# Design review: a minibinder for the C2 domain of Dictyostelium phosphatidylinositol 3-kinase 3

Target, the PI3K-type C2 domain from Dictyostelium discoideum: VTENLQVRLLHAHEIFASKASEIIGTDSPSIQLFIEAAVYFGGELLATQSSKLVSFQDTVVWNEWVNIPLAVSNIPNGARMCLGLNARYRGDIFNIGWVGHRLFDSKGILNTFAPFSLLLWPGKINPIGTCVDNLESKDQAIIIAFEFK

Starting minibinder, 70 residues: MSKKKKKEIEELKDQFIRKLMGFVEEVGEKNYKKPEKKEKVITRKEMDKEIEKIADDALEKVKKVKERKD

The target site combines a helix bearing Lys19, Ala20, Ile23 and Ile24, strands bearing Tyr89, Phe94, Asn95 and Ile96, and loops that include Phe16, Arg90 and Pro122. The binder's first helix spans these surfaces, while its second reaches target Pro122, Lys19 and Ile23.

All structures and changes in binding here are computed predictions, with none measured experimentally. Each variant is built on and compared with the baseline, the best design so far, initially the starting sequence.

## 1. L20Y + M47R

L20Y + M47R is predicted to be very harmful. In the baseline, binder Leu20 rests against target Phe16, and binder Met47 against target Pro122. The variant cannot be placed reliably, so its contacts are unknown. Added bulk and charge may suit these nonpolar spots poorly, but the two effects are inseparable.

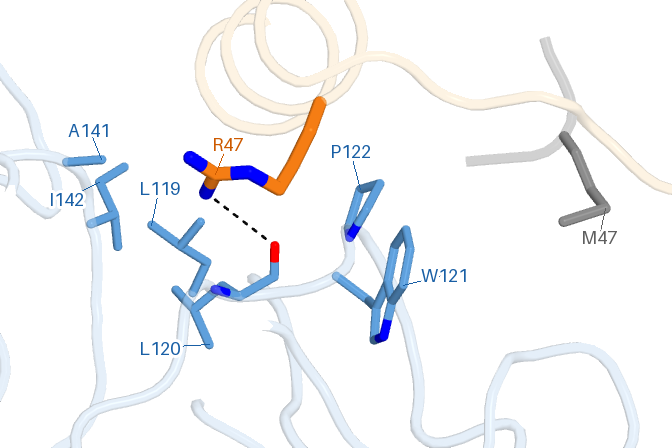
M47R near target Leu120, Trp121 and Pro122, with the old binder laid onto the new pose (old side chain gray, new orange, target residues blue). Here and below, any dashes link polar atoms that lie close in one sampled model; the text goes by what most predictions agree on, which may be fewer bonds.

## 2. K13I + I17V

K13I + I17V is predicted to be neutral, and the baseline stands. On the binder's first helix, Ile13 touches target Ile23, giving up lysine's hydrogen bond to the target Ile24 backbone. The smaller binder Val17 still reaches target Ile31 and Tyr89, which may explain the tolerance.

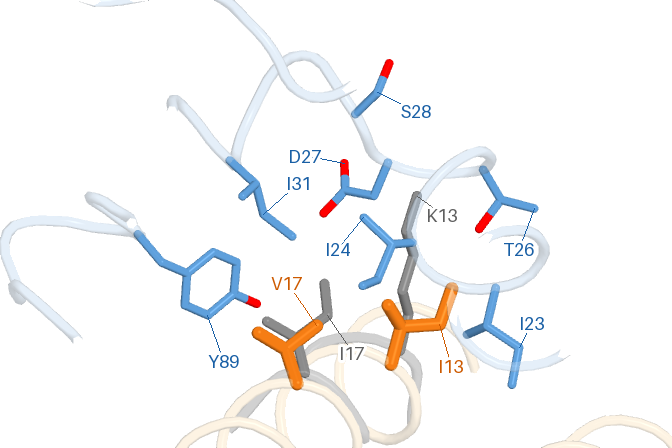
K13I + I17V beside target Ile23, Ile24, Ile31 and Tyr89.

## 3. E25V + T43Q

With E25V + T43Q, the modelled interaction gets weaker. Binder Glu25 lies against target Phe94 and hydrogen-bonds to the target Asn95 backbone; valine, with no polar tip, keeps only the Phe94 contact. In the binder's loop, Gln43 reaches target Trp121, Asn134 and Glu136, where threonine only grazes Glu136. These gains apparently fail to offset losses along the first helix.

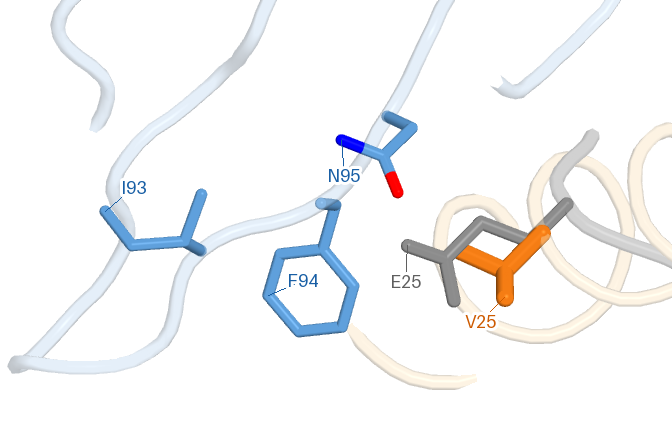
E25V beside target Ile93, Phe94 and Asn95.

## 4. T43S + E52N

T43S + E52N is predicted to be harmless but is not carried forward. Binder Ser43, like threonine, hardly meets the target. On the second helix, binder Asn52 stays against target Lys19 without glutamate's salt bridge, suggesting that this charge pair is dispensable.

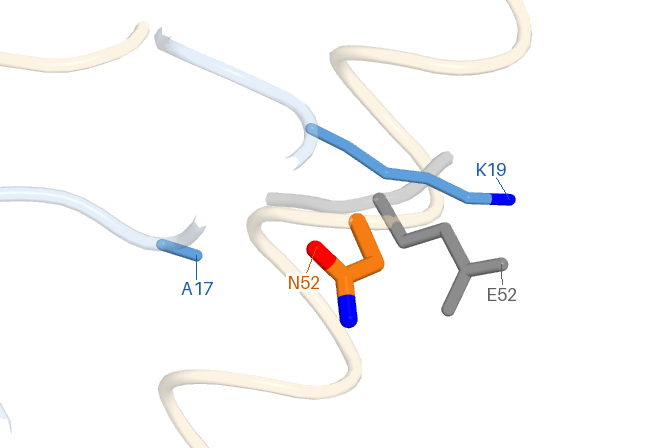
E52N beside target Ala17 and Lys19.

## 5. K13S + A58I

K13S + A58I leaves predicted binding about level, so neither replacement is kept. Binder Ser13 touches target Asp27 instead of bonding to Ile24. Binder Ala58 skims target Ile23, and isoleucine, though larger, finds no lasting partner.

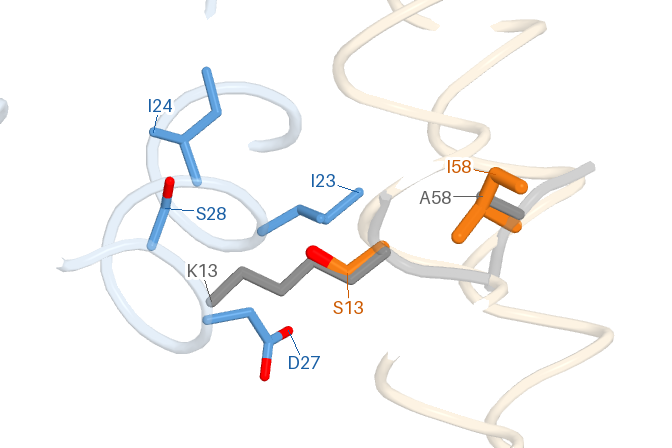
K13S + A58I near target Ile23, Ile24 and Asp27.

## 6. K13L + D48N

K13L + D48N is predicted to be neutral and is set aside. Binder Leu13 trades the bond to target Ile24 for contact with Asp27. Binder Asn48 hydrogen-bonds to the backbone and side chain of target Gln140, which aspartate only brushes. An amide can donate hydrogen bonds as aspartate cannot, yet no net benefit shows.

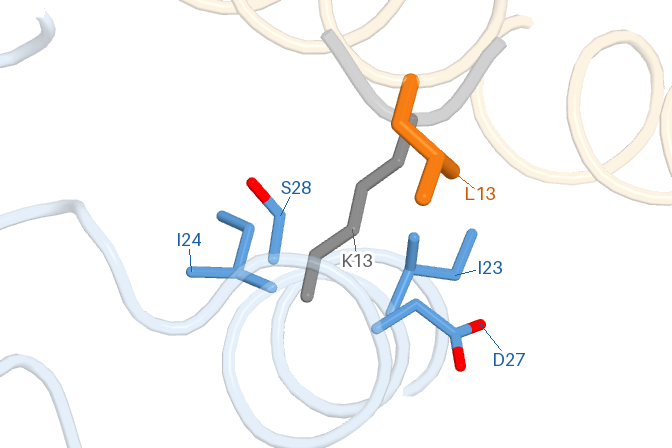
K13L near target Ile24 and Asp27.

## 7. E25H + T43Y

E25H + T43Y is predicted to diminish binding. Binder His25 loses glutamate's hold on target Phe94 and Asn95, while binder Tyr43 settles against target Trp121 and Glu136. As in variant 3, extra loop contact seems a poor exchange for the bond to the strand.

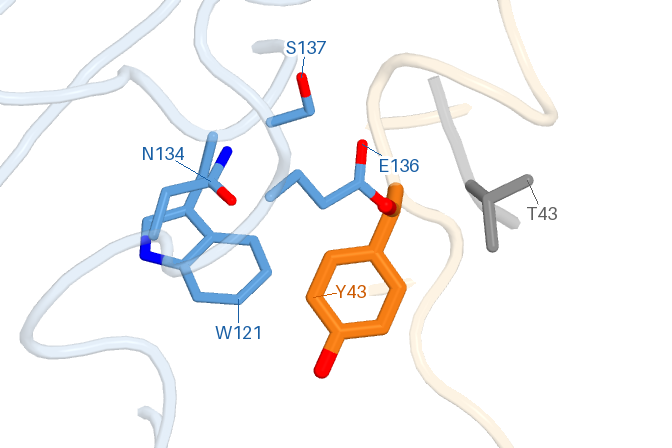
T43Y near target Trp121, Asn134 and Glu136.

## 8. T43Y + D48Y

The modelled interaction holds steady with T43Y + D48Y, and the baseline remains. Both original residues are marginal to the interface. Binder Tyr43 now meets target Asp133 and Asn134, and binder Tyr48 lies against target Phe16 and Gln140 while bonding to the Glu14 backbone. Covering more of this edge brings no evident reward.

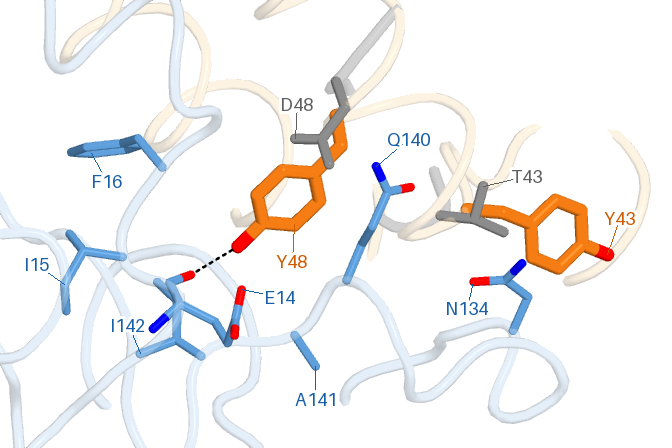
T43Y + D48Y near target Glu14, Phe16, Asn134 and Gln140.

## 9. D14W + F16V

D14W + F16V is predicted to be strongly deleterious. Binder Asp14 normally hydrogen-bonds to target Tyr89 and pairs with Arg90, while binder Phe16 covers target Ala20, Ile23 and Ile24. No trustworthy pose emerges for the variant. Losing the charge, shrinking the hydrophobic cover, or both could be responsible.

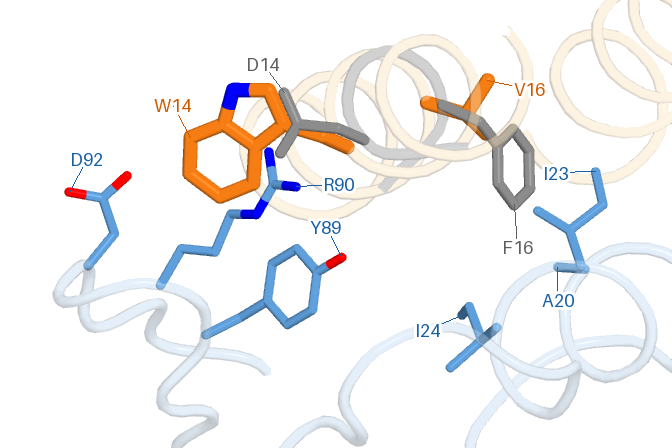
D14W + F16V with target Ala20, Ile23, Ile24, Tyr89 and Arg90.

## 10. D14F + K45T

D14F + K45T is predicted to be harmful. Binder Phe14 still touches target Tyr89 and Arg90 but cannot form aspartate's hydrogen bond or salt bridge. Binder Thr45 bonds to target Gln140, where lysine has no regular partner. Together with variant 9, this suggests that position 14 needs polar chemistry more than bulk.

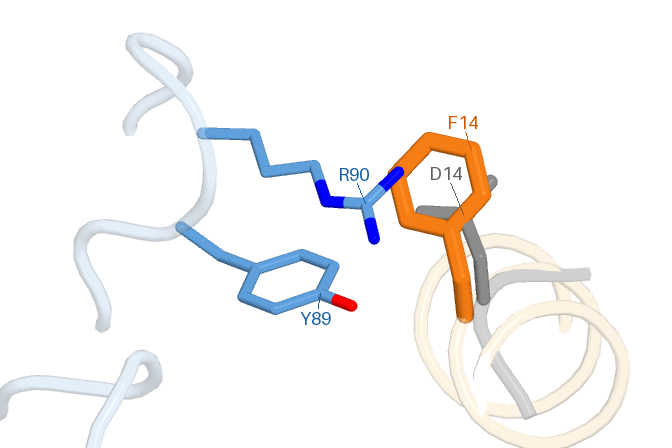
D14F beside target Tyr89 and Arg90.

## 11. E25R + E52Y

Under E25R + E52Y, the modelled interaction weakens. Binder Arg25 retains target Phe94 but loses the Asn95 backbone bond. Binder Tyr52 touches target Ala17 and Lys19 without the former salt bridge, and binder Arg18 parts from target Tyr89 and Asp92. Any of these losses may contribute, though the Asn95 one recurs.

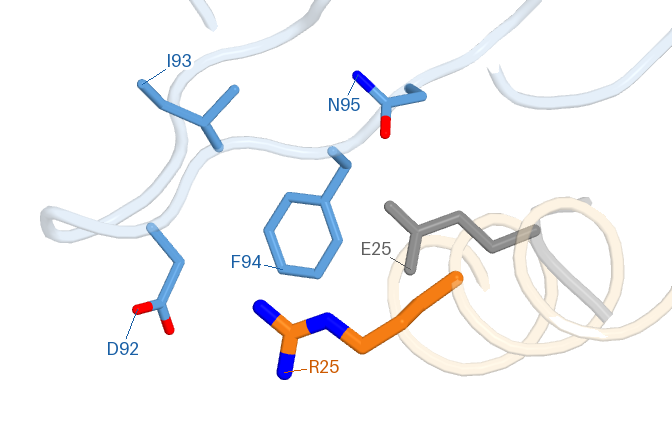
E25R near target Asp92, Phe94 and Asn95.

## 12. E25Q + V41P

E25Q + V41P is predicted to be harmless, without displacing the baseline. Binder Gln25 preserves both the target Phe94 contact and the Asn95 backbone bond, and binder Pro41 remains peripheral, like valine. Since valine, histidine and arginine at position 25 all lose that bond, the likely requirement is a well-placed acceptor oxygen, charged or not.

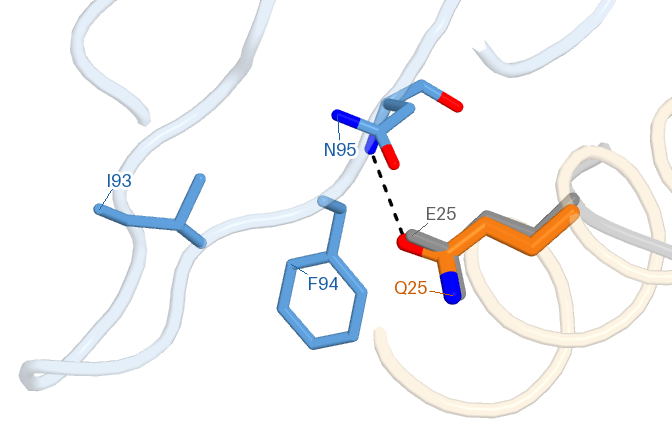
E25Q beside target Phe94 and Asn95.

## 13. F23Y + E52N

F23Y + E52N is predicted to be slightly beneficial, and both replacements enter the baseline. Binder position 23 makes no consistent target contact with either ring. Binder Asn52 exchanges the salt bridge to target Lys19 for a hydrogen bond to its backbone. E52N also appears in neutral variant 4, so the source of this small gain is unclear.

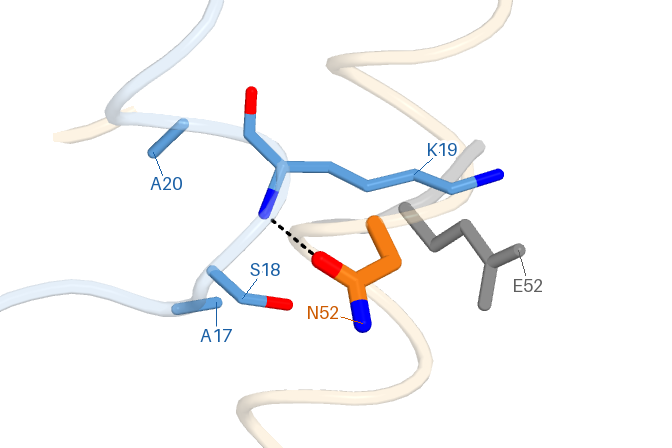
E52N near target Ala17, Ser18, Lys19 and Ala20.

## 14. D48N + A58Y

D48N + A58Y is predicted to boost binding, and the pair is carried forward. Binder Tyr58 leans on target Ile23, which alanine scarcely reaches. Binder Asn48 gives up aspartate's contact with target Ala17 and only skirts Asp139 and Gln140. The ring may span a gap that isoleucine leaves open in variant 5, although neither replacement is tested alone.

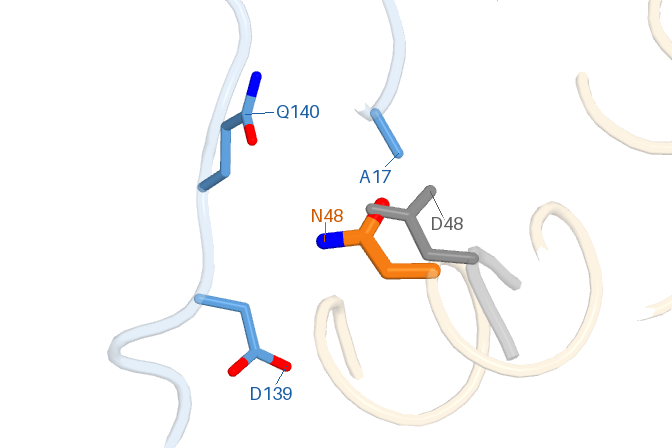
D48N near target Ala17, Asp139 and Gln140.

## 15. E10D + Y32S

Predicted binding hardly moves with E10D + Y32S, which is not adopted. The shorter binder Asp10 keeps target Pro29 but loses glutamate's salt bridge to Arg90. Binder Ser32 drops tyrosine's contact with target Gly129, yet stays against Asn126 and bonds to it through its own backbone. Neither original side chain looks essential.

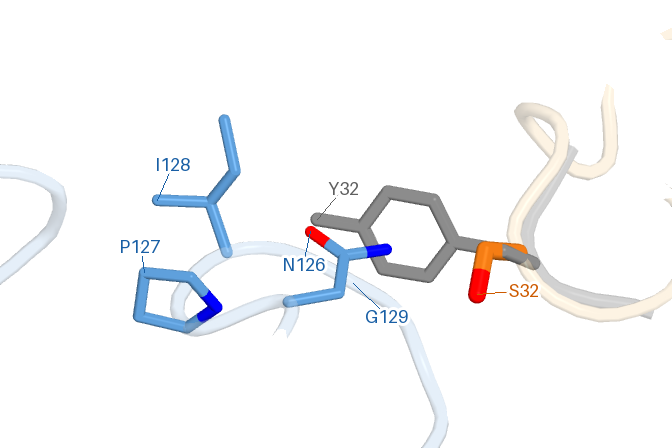
Y32S near target Asn126 and Gly129.

## 16. M21W + G28V

M21W + G28V is predicted to diminish binding sharply. Binder Met21 nestles among target Phe16, Ile31, Ala87, Phe94 and Ile96, and binder Gly28 passes close to target Pro122 and Gly123. The variant's placement is too uncertain to interpret. Crowding is plausible at either position, with a rigid ring replacing flexible methionine and a branched residue replacing glycine.

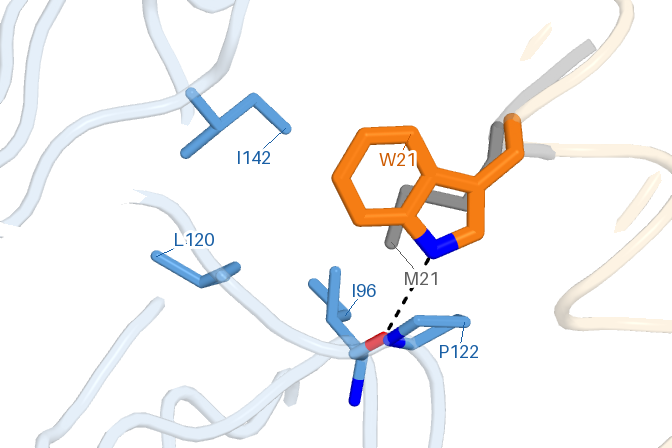
M21W near target Ile96, Leu120, Pro122 and Ile142, with the old binder laid onto the new pose.

## 17. E10D + K13L

E10D + K13L is predicted to be neutral, leaving the baseline intact. This time binder Asp10 keeps the salt bridge to target Arg90 and loses Pro29. Binder Leu13 touches target Asp27 and Pro29 but forfeits lysine's bonds to the target backbone at Ile23, Ile24, Asp27 and Pro29. Those bonds seem to add little, or the new packing compensates.

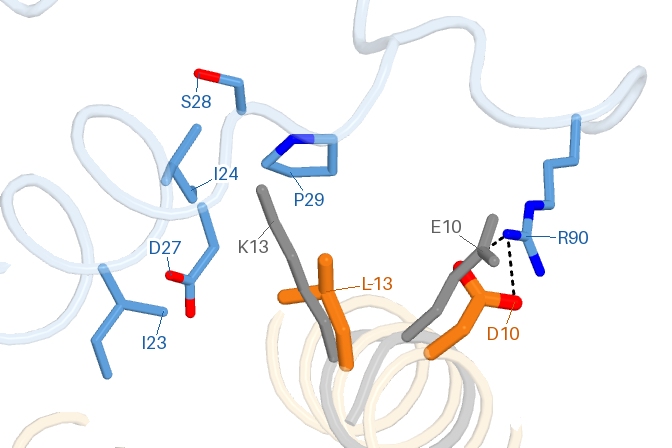
E10D + K13L near target Ile24, Asp27, Pro29 and Arg90.

## 18. R44D + M47V

The modelled interaction gets much weaker with R44D + M47V. Binder Arg44 bonds to the target Leu120 backbone and lies along Gln140 and Ala141, while binder Met47 meets target Pro122. Neither shorter replacement maintains contact. This end of the second helix probably depends on reach, though each position's share is unresolved.

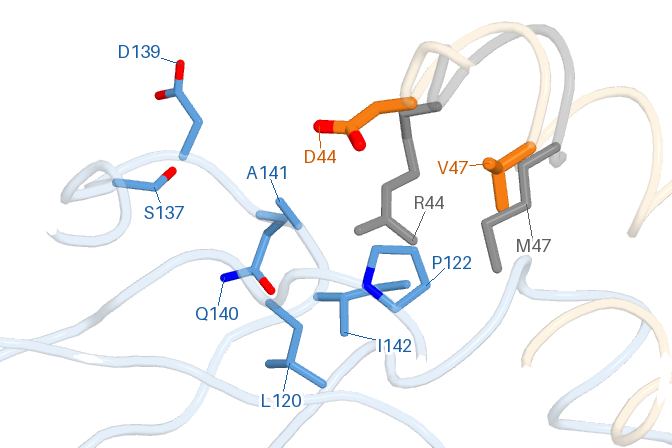
R44D + M47V near target Leu120, Pro122, Gln140 and Ala141.

## 19. I17L + K38G

I17L + K38G is predicted to be slightly helpful and becomes the baseline. Binder Leu17 keeps isoleucine's contact with target Tyr89 and adds Ile24 and Pro29, while binder Leu20 gains target Ala20 and Ile24. Binder loop position 38 has no stable partner before or after. Leucine's branching may fit better, but an effect of glycine on the loop cannot be excluded.

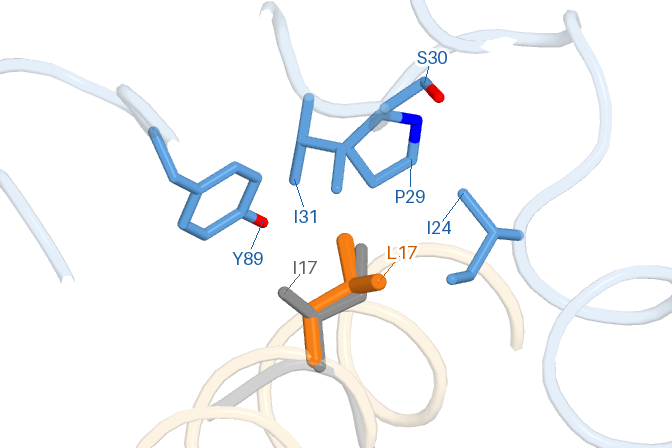
I17L among target Ile24, Pro29, Ile31 and Tyr89.

## What this target wants from a binder

The best design carries I17L + F23Y + K38G + D48N + E52N + A58Y, and its modelled interaction is far stronger than that of the starting design.

Final sequence: MSKKKKKEIEELKDQFLRKLMGYVEEVGEKNYKKPEKGEKVITRKEMNKEINKIADDYLEKVKKVKERKD

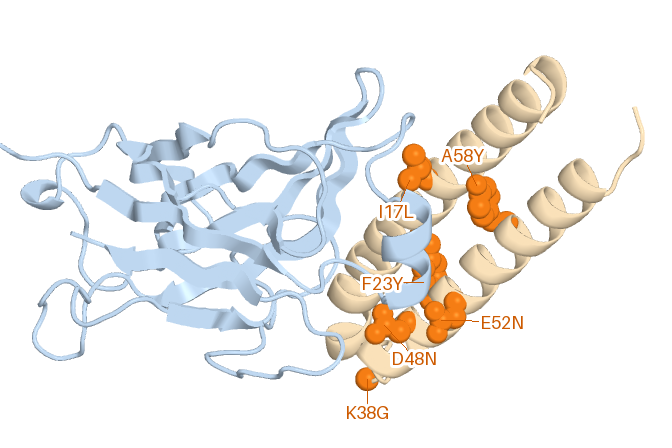
The final complex, with the target pale blue, the binder pale orange and side chains that differ from the start as orange spheres.

The predictions favor a hydrophobic face on the binder's first helix: aromatic Phe16 and aliphatic Leu17 and Leu20 against the target helix and its neighbors, with flexible Met21 by target Phe94 and Ile96. They also favor polar anchors on either side: binder Asp14 for target Tyr89 and Arg90, and glutamate or glutamine at binder position 25 for the target Asn95 backbone.

On the second helix, the preference is for long side chains: binder Arg44 reaching target Leu120, binder Met47 on target Pro122, and binder Tyr58 on target Ile23. Binder positions 10, 13, 32 and 48 appear tolerant.

The models argue against enlarging binder positions 20, 21 or 28, shortening 16, 44 or 47, placing an aromatic at 14, or removing the acceptor at 25. Because every variant pairs two replacements, these preferences for individual positions remain inferences.